# Mutating a minibinder against YkuV

YkuV is a bacterial thiol-disulfide oxidoreductase. The site considered here consists mostly of loops, bordered by helices and strands, and mixes hydrophobic with charged side chains.

Target sequence: MPMRVGTSFPGLEGATQWIGVETAPQLSIGQPILIHFWAVSCHICHETMSEVIRYRDMYVPQGLQLISVHMPRYEADTELQKVFEDIQTYGMTQTIAVDNMHKVAELYQNEFVPAYFLFDREGNLKFRAAGDKGLQNVGKKLEELFA

Starting binder, 73 residues: MERFYRMVYNFLELLDPEDAREFLRFLREHFREARKNRRAFYRFMRQMEELMERLGGVRPPSPDFFEEEFFGQ

A model of the two together, with the target as the first chain:
């Protein structure tokens, strides 16, 4: 069953590894959270990455807390070198969670990549989306939250 | 088959009615053959993945994730 609008932020427990921080980040109460799922084997994720980066650059300075979660689709996707290559290629300077055991994905009941979960300033799910079309709608919700 | 049907349901929720009908038509036409053997299953999963990309812009889990549900242990 997909996560419903209004669900409280479930956290990020179960990530295999963190990149950009040493442990799971403590997220601030009162600022929006965007959770972004991607995989190194996902062409669509790569094609949409520049727009994710644009939202990062626009809204993280305003308080948005962006976490990108690597959710492998194949066993070969679990190779960390591939994740590092994506990070370098696309300039992914945001905090990265590596979810090789799919435990974070299970918390979000997420099956697809790319996928997006936007939590409001109260920590409740405001909007979830998937795919290239869904990302434009994430942008509109971000405008609302930071207006 | 619980995980496969759940994935299908979740994908249909991403689609407008016209695209959902197209996806359901694909399932109606190909799902029975996919259950006959592993070769047919992987062919079906490849076709389904291509359709999911075109209609929804997403990638599903690997076909391996569902193989056990189709053929049992």
């Amino acid at each position: 069953m997909p996560m419903r609008v209004g669900t409280s932020f479930p956290g990020l427990e179960g990530a295999t590894q963190w990149i950009g921080v040493e442990t799971a980040p403590q997220l601030s109460i009162g600022q929006p959270i965007l959770i972004h799922f991607w995989a190194v084997s996902c062409h669509i994720c790569h094609e949409t990455m520049s727009e994710v980066i644009r939202y990062r650059d626009m809204y993280v300075p305003q308080g948005l807390q962006l976490i990108s979660v690597h959710m492998p689709r194949y066993e070969a996707d679990t190779e960390l070198q591939k994740v590092f290559e994506d990070i370098q290629t696309y300039g992914m300077t945001q905090t990265i969670a590596v979810d090789n055991m799919h435990k974070v994905a299970e918390l979000y009941q997420n099956e697809f990549v790319p996928a997006y979960f936007l939590f409001d300033r109260e920590g409740n799910l405001k909007f979830r989306a998937a795919g290239d079309k869904g990302l434009q709608n994430v942008g509109k919700k971000l405008e609302e939250l930071f207006a | 088959m619980e995980r496969f049907y759940r994935m299908v349901y979740n994908f249909l929720e991403l689609l407008d009615p016209e695209d959902a009908r197209e996806f359901l038509r694909f399932l109606r036409e190909h799902f029975r053959e996919a259950r006959k053997n592993r070769r047919a299953f992987y062919r079906f999963m490849r076709q389904m993945e291509e359709l999911m990309e075109r209609l929804g812009g997403v990638r599903p889990p690997s076909p391996d994730f569902f193989e056990e549900e189709f053929f049992g242990q």

All structures and binding outcomes described here are computed, not measured in an assay. Each mutant is made from the best design so far, initially the starting binder. Mutations are always in the binder, and YkuV residues are marked as the target's.

1. Met7→Trp + Leu14→Met alters helix 1, where Met7 rests against target Glu111 and Phe112, and Leu14 against target Phe112 and Ala130. With these mutations, the complex is predicted to form far less readily. No reliable bound arrangement emerges, so contacts cannot explain the loss, though tryptophan may be too bulky here.

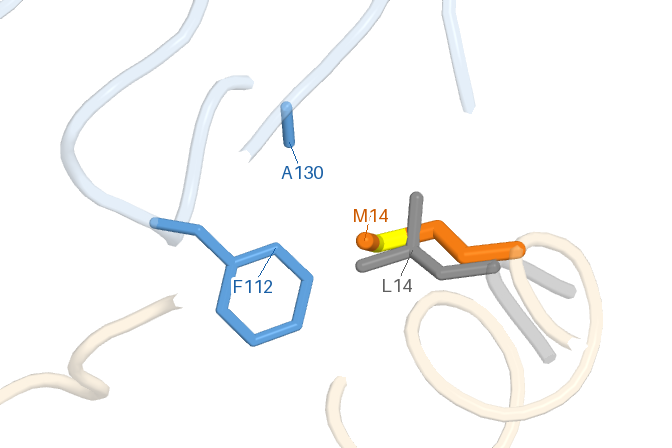
Leu14→Met beside target Phe112 and Ala130, with the old side chain gray, the new one orange and target residues blue. Each close-up shows one of several predicted models, with close polar atoms joined by dashes; the discussion ignores those that don't recur across predictions.

2. Arg59→Met + Pro61→Asn changes the loop after helix 3. Arg59 touches target Cys42 and the like-charged Arg73, and forms a backbone hydrogen bond with target Val113; Pro61 touches target Glu111. The predicted result for binding is a large loss. The mutant cannot be placed with confidence, and neither mutation can be singled out.

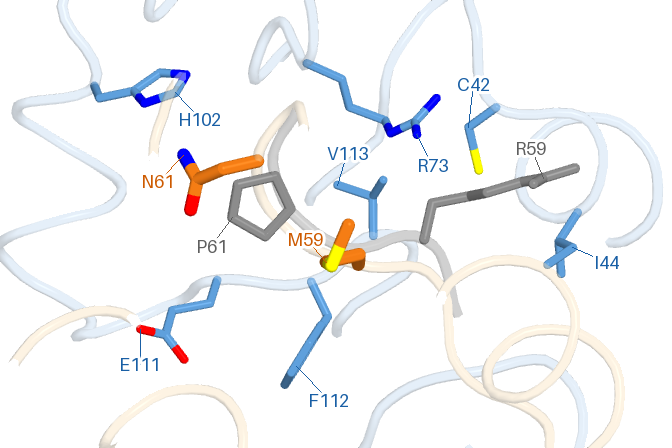
Arg59→Met + Pro61→Asn, laid onto the earlier design's pose, near target Cys42, Arg73, Glu111 and Val113.

3. Val58→Ala + Arg59→Glu replaces the same arginine and shortens a valine lying against target Phe112 and Ala130. The modelled interface becomes weaker. Glu59 gains a salt bridge to target Arg73, but Ala58 only grazes the surface, so lost hydrophobic packing may outweigh the charge pairing.

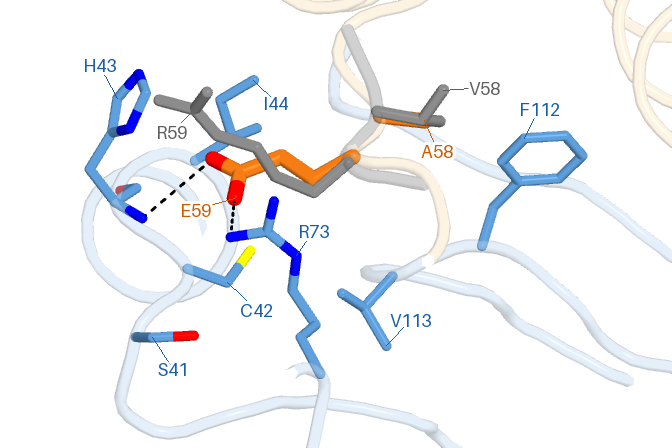
Val58→Ala + Arg59→Glu near target Cys42, His43, Arg73 and Phe112.

4. Phe11→Gly + Glu49→Trp replaces a ring touching target Phe112 and an acid paired with target Arg73. Predicted binding deteriorates. Gly11 scarcely reaches the target and Trp49 finds no lasting partner. Either loss could matter, as could glycine's tendency to destabilize helices.

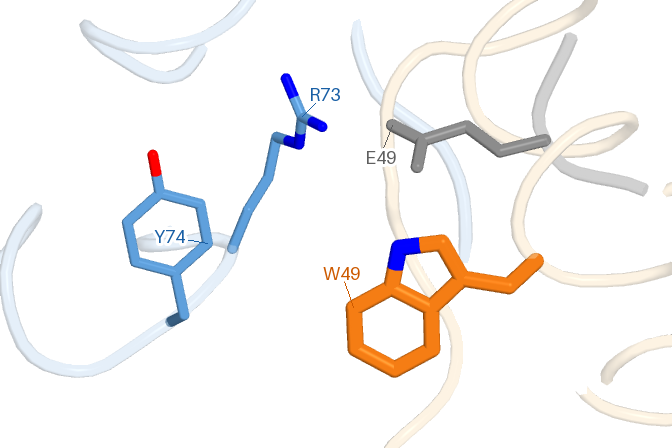
Glu49→Trp near target Arg73 and Tyr74.

5. Arg3→Lys + Arg59→Ala changes one arginine that brushes target Glu111 and another beside target Cys42 and Arg73. The complex is expected to form more readily, and both mutations are carried forward. Lys3 makes no steady contact, while Ala59 retains the packing and the backbone bond to target Val113. Relief of repulsion from target Arg73 is a plausible cause, though not isolated; mutants 2 and 3 also remove this positive charge, but their other changes may mask the benefit.

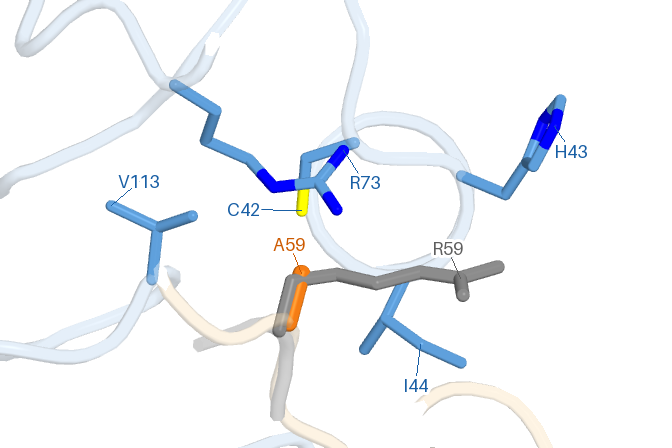
Arg59→Ala near target Cys42, Arg73 and Val113.

6. Val58→Thr puts a hydroxyl on a side chain nestled against target Phe112, Val113 and Ala130. Computed binding shows a loss relative to the best design so far. Thr58 keeps the other contacts but loses target Val113. Since the two side chains are similar in shape, this patch probably prefers a nonpolar partner.

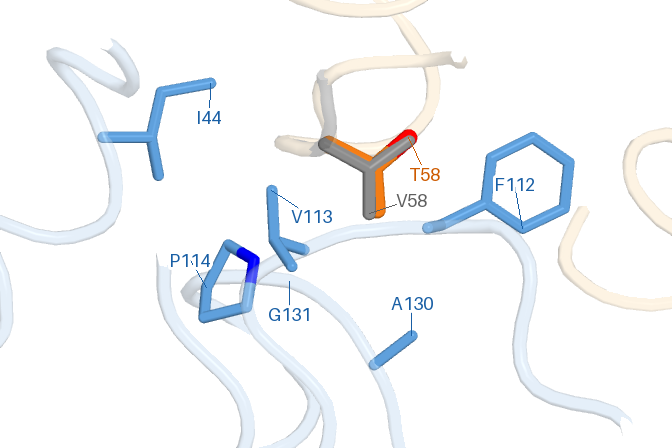
Val58→Thr near target Phe112, Val113 and Ala130.

7. Asp16→Pro changes a loop residue with no lasting target contact. The predicted interface becomes neither stronger nor weaker, and the mutation is not kept. Pro16 also stays clear of the target, which may explain the tolerance, although Val58 slips off target Val113.

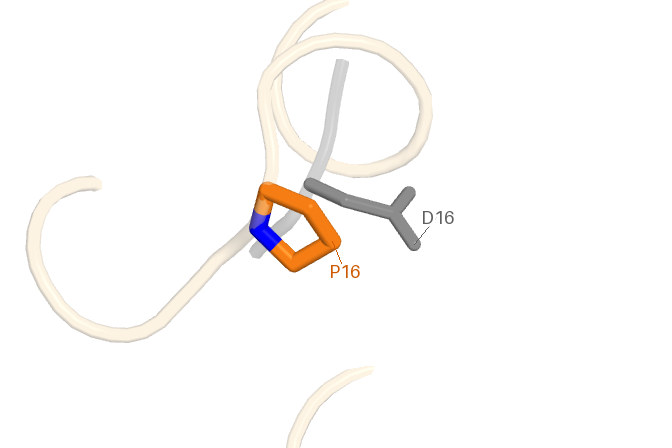
Asp16→Pro, with no target residue close enough to draw.

8. Gly57→Asn adds a side chain where the loop only skims the target, near its Ile44, Gly131 and Asp132. Predicted binding improves, and this becomes the best design so far. Asn57 lies against target Ile44 and Asp132 and hydrogen-bonds to the latter's backbone, apparently filling unused space. Farther away, Arg6 gains a salt bridge to target Glu106 and contacts with target Gln109 and Glu111.

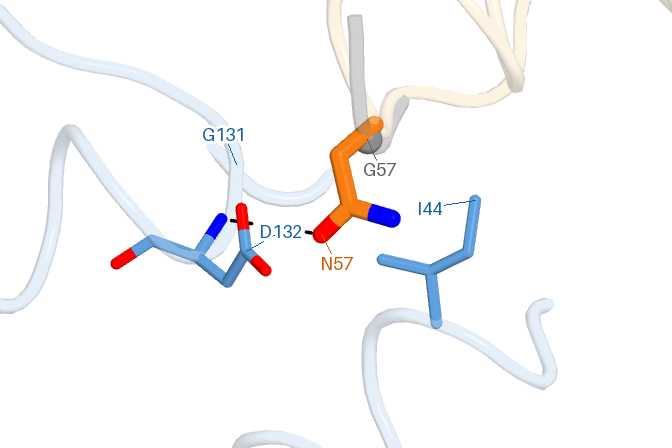
Gly57→Asn near target Ile44, Gly131 and Asp132.

9. Glu13→Asp + Pro60→Asn shortens an acid that touches target Pro2 and pairs with target Arg128, and replaces a proline whose backbone bonds to target Arg73. The complex is predicted to form about as readily, and neither mutation is kept. Asp13 leaves target Pro2, but the salt bridge and backbone bond both survive, which may account for the parity.

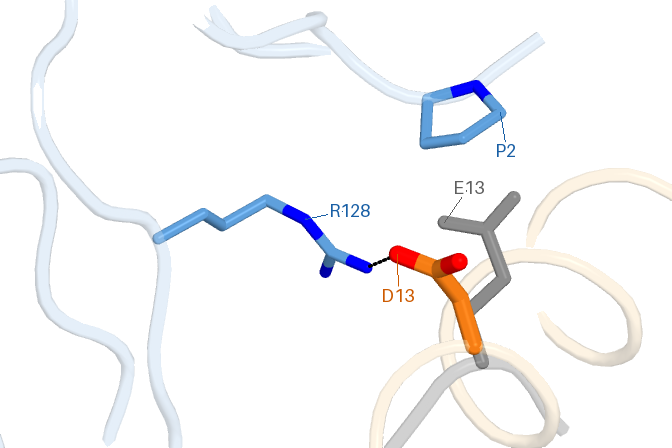
Glu13→Asp near target Pro2 and Arg128.

10. Asn10→Phe + Phe11→Trp enlarges two neighbors of target Phe112. Asn10 also touches target Pro2 and hydrogen-bonds to target Glu111 and the backbone of target Gln109. The computed result is a loss in binding. Both new rings reach target Phe112, but the Phe10 side chain cannot make those hydrogen bonds. Their loss, or the added bulk, may be responsible.

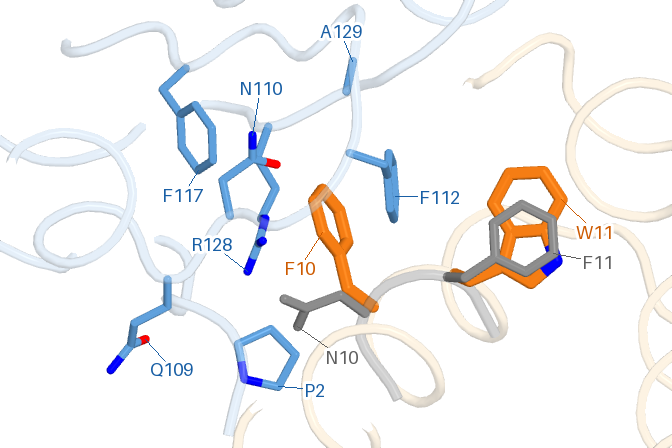
Asn10→Phe + Phe11→Trp near target Pro2, Gln109, Phe112 and Arg128.

11. Val58→Met + Ala59→Met lengthens the valine on target Phe112, Val113 and Ala130 and the alanine on target Arg73. The modelled interface becomes much weaker. Met59 spreads onto target Cys42, His43 and Ile44, but Met58 loses target Val113, and Arg6 and Asn10 give up contacts around target Gln109. A long side chain at 58 may shift the binder, though its effect is not isolated.

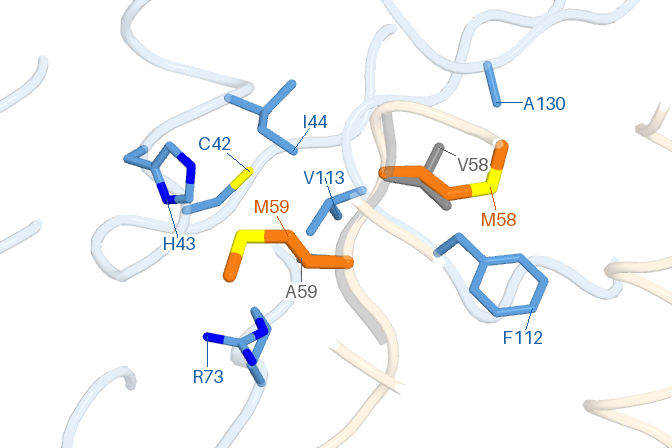
Val58→Met + Ala59→Met near target Cys42, His43, Ile44, Arg73 and Phe112.

12. Ala59→Leu + Phe65→Tyr changes that alanine beside target Arg73 and a helix 4 ring resting on target Arg73 and His102. Predicted binding improves, and both mutations are carried forward. Leu59 reaches target Cys42, His43 and Ile44 while keeping its backbone bond, and Glu53 gains a hydrogen bond to target His43. Tyr65 retains the old ring's partners, so leucine's broader packing is the likelier cause, although the pair is not tested separately. Methionine makes similar contacts in mutant 11, which adds to the suspicion of Met58 there.

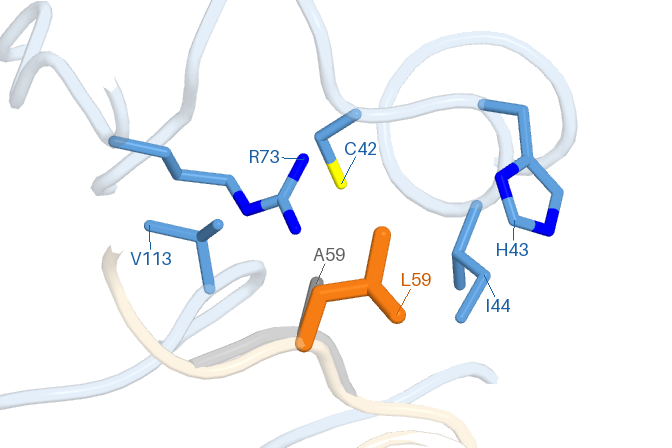
Ala59→Leu near target Cys42, His43, Ile44, Arg73 and Val113.

13. Arg6→Gln + Glu13→Pro changes two charged residues in helix 1. Arg6 forms salt bridges with target Glu106 and Glu111, and Glu13 with target Arg128. The complex is expected to form far less readily. Gln6 hardly reaches the target, and Pro13 holds no steady contact. The missing salt bridges probably matter, and proline may also distort the helix.

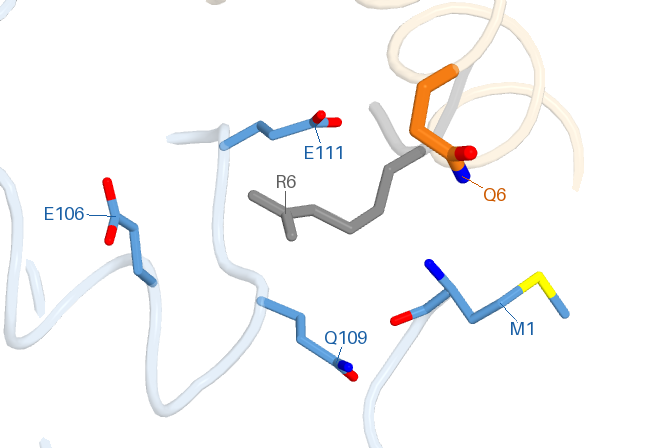
Arg6→Gln near target Met1, Glu106, Gln109 and Glu111.

14. Tyr9→Arg + Glu49→Ala replaces a ring that brushes target Pro2 and the acid paired with target Arg73. The predicted result is parity with the best design so far, which is retained. Arg9 just reaches target Met1, and Ala49 has no stable partner. The salt bridge thus seems dispensable, suggesting that mutant 4 suffers from Gly11 or the bulk of Trp49.

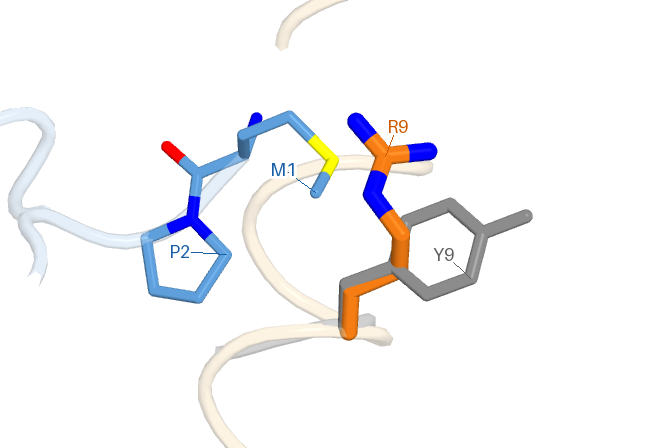
Tyr9→Arg near target Met1 and Pro2.

15. Asn57→Gly + Pro63→Ala removes the side chain on target Ile44 and Asp132 and changes a proline without steady target contact. The computed interface becomes weaker. Gly57 loses the packing and hydrogen bond, while Ala63 stays out of the interface. Together with mutant 8, this points to the value of Asn57.

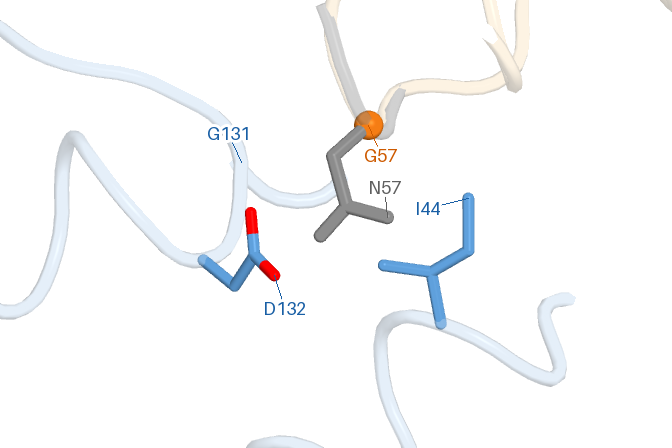
Asn57→Gly near target Ile44, Gly131 and Asp132.

16. Met7→Tyr + Asn57→His puts rings in place of the methionine on target Glu111 and Phe112 and the asparagine on target Ile44 and Asp132. Predicted binding deteriorates sharply. Tyr7 keeps the same partners. His57 hydrogen-bonds to target Asp132, but no longer to its backbone, and leaves target Ile44; Met52 also loses target Phe112. Either ring may fit poorly.

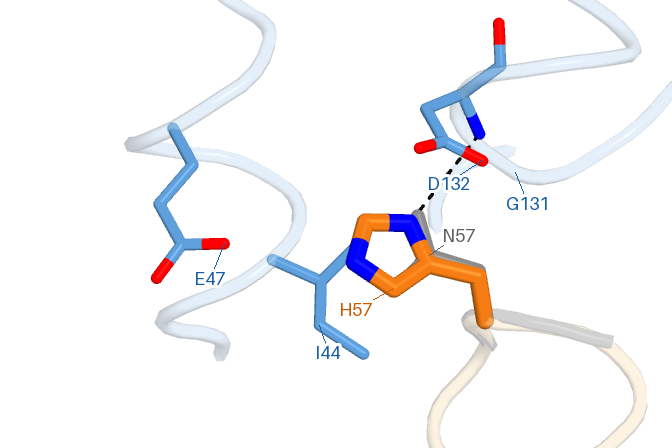
Asn57→His near target Ile44, Glu47, Gly131 and Asp132.

17. Glu49→Gln + Pro60→Phe changes two partners of target Arg73, one held by a salt bridge and the other through its backbone. The complex is predicted to form about as readily, and neither mutation is kept. Gln49 only grazes that arginine, again suggesting a dispensable salt bridge, and Phe60 preserves the backbone bond.

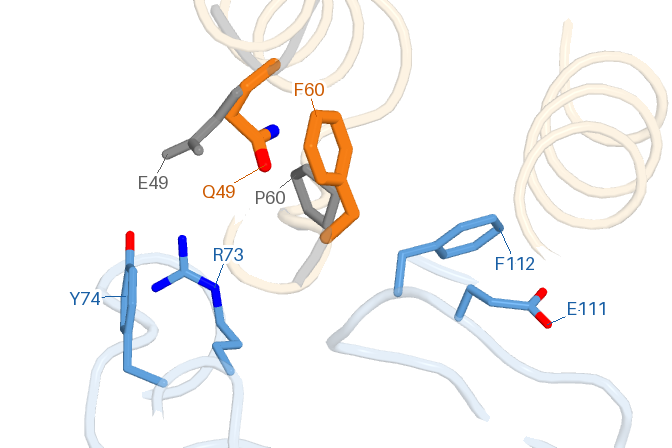
Glu49→Gln + Pro60→Phe near target Arg73, Tyr74, Glu111 and Phe112.

The best design overall is mutant 12, which differs from the start by Arg3→Lys + Gly57→Asn + Arg59→Leu + Phe65→Tyr. It is predicted to bind far better than the starting binder, and its interface is modelled with confidence.

Final sequence: MEKFYRMVYNFLELLDPEDAREFLRFLREHFREARKNRRAFYRFMRQMEELMERLGNVLPPSPDYFEEEFFGQ

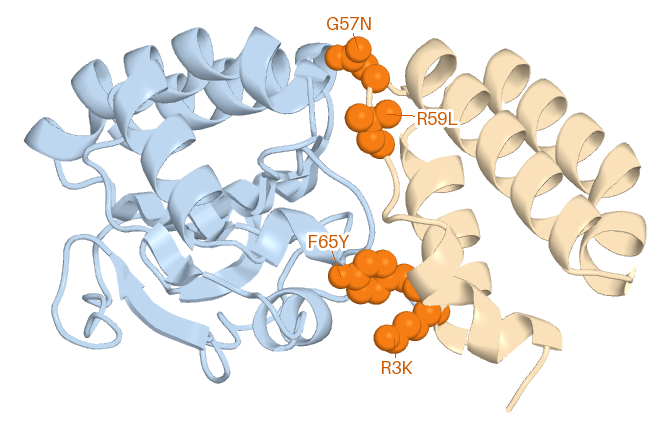
The final complex, with the target pale blue, the binder pale orange and side chains that differ from the start as orange spheres.

The predictions favor a binder that holds YkuV with helix 1 and the loop after helix 3. In the loop, they favor asparagine at 57 for the backbone of target Asp132, compact nonpolar valine at 58, and an uncharged side chain such as leucine at 59, between target Cys42 and Arg73. Positions 59, 60 and 62 supply backbone hydrogen bonds, and an aromatic ring at 65 covers target Arg73 and His102.

In helix 1, where the evidence comes from paired mutations, they favor keeping Met7, Phe11 and Leu14 around target Phe112, polar Asn10, basic Arg6 and an acid at 13. Positions 9, 16, 49 and 60 appear to tolerate some change. The changes to avoid are polarity or a different size at 58, glycine or histidine at 57, a positive charge at 59, bulkier rings at 7, 10 and 11, and glycine or proline within helix 1.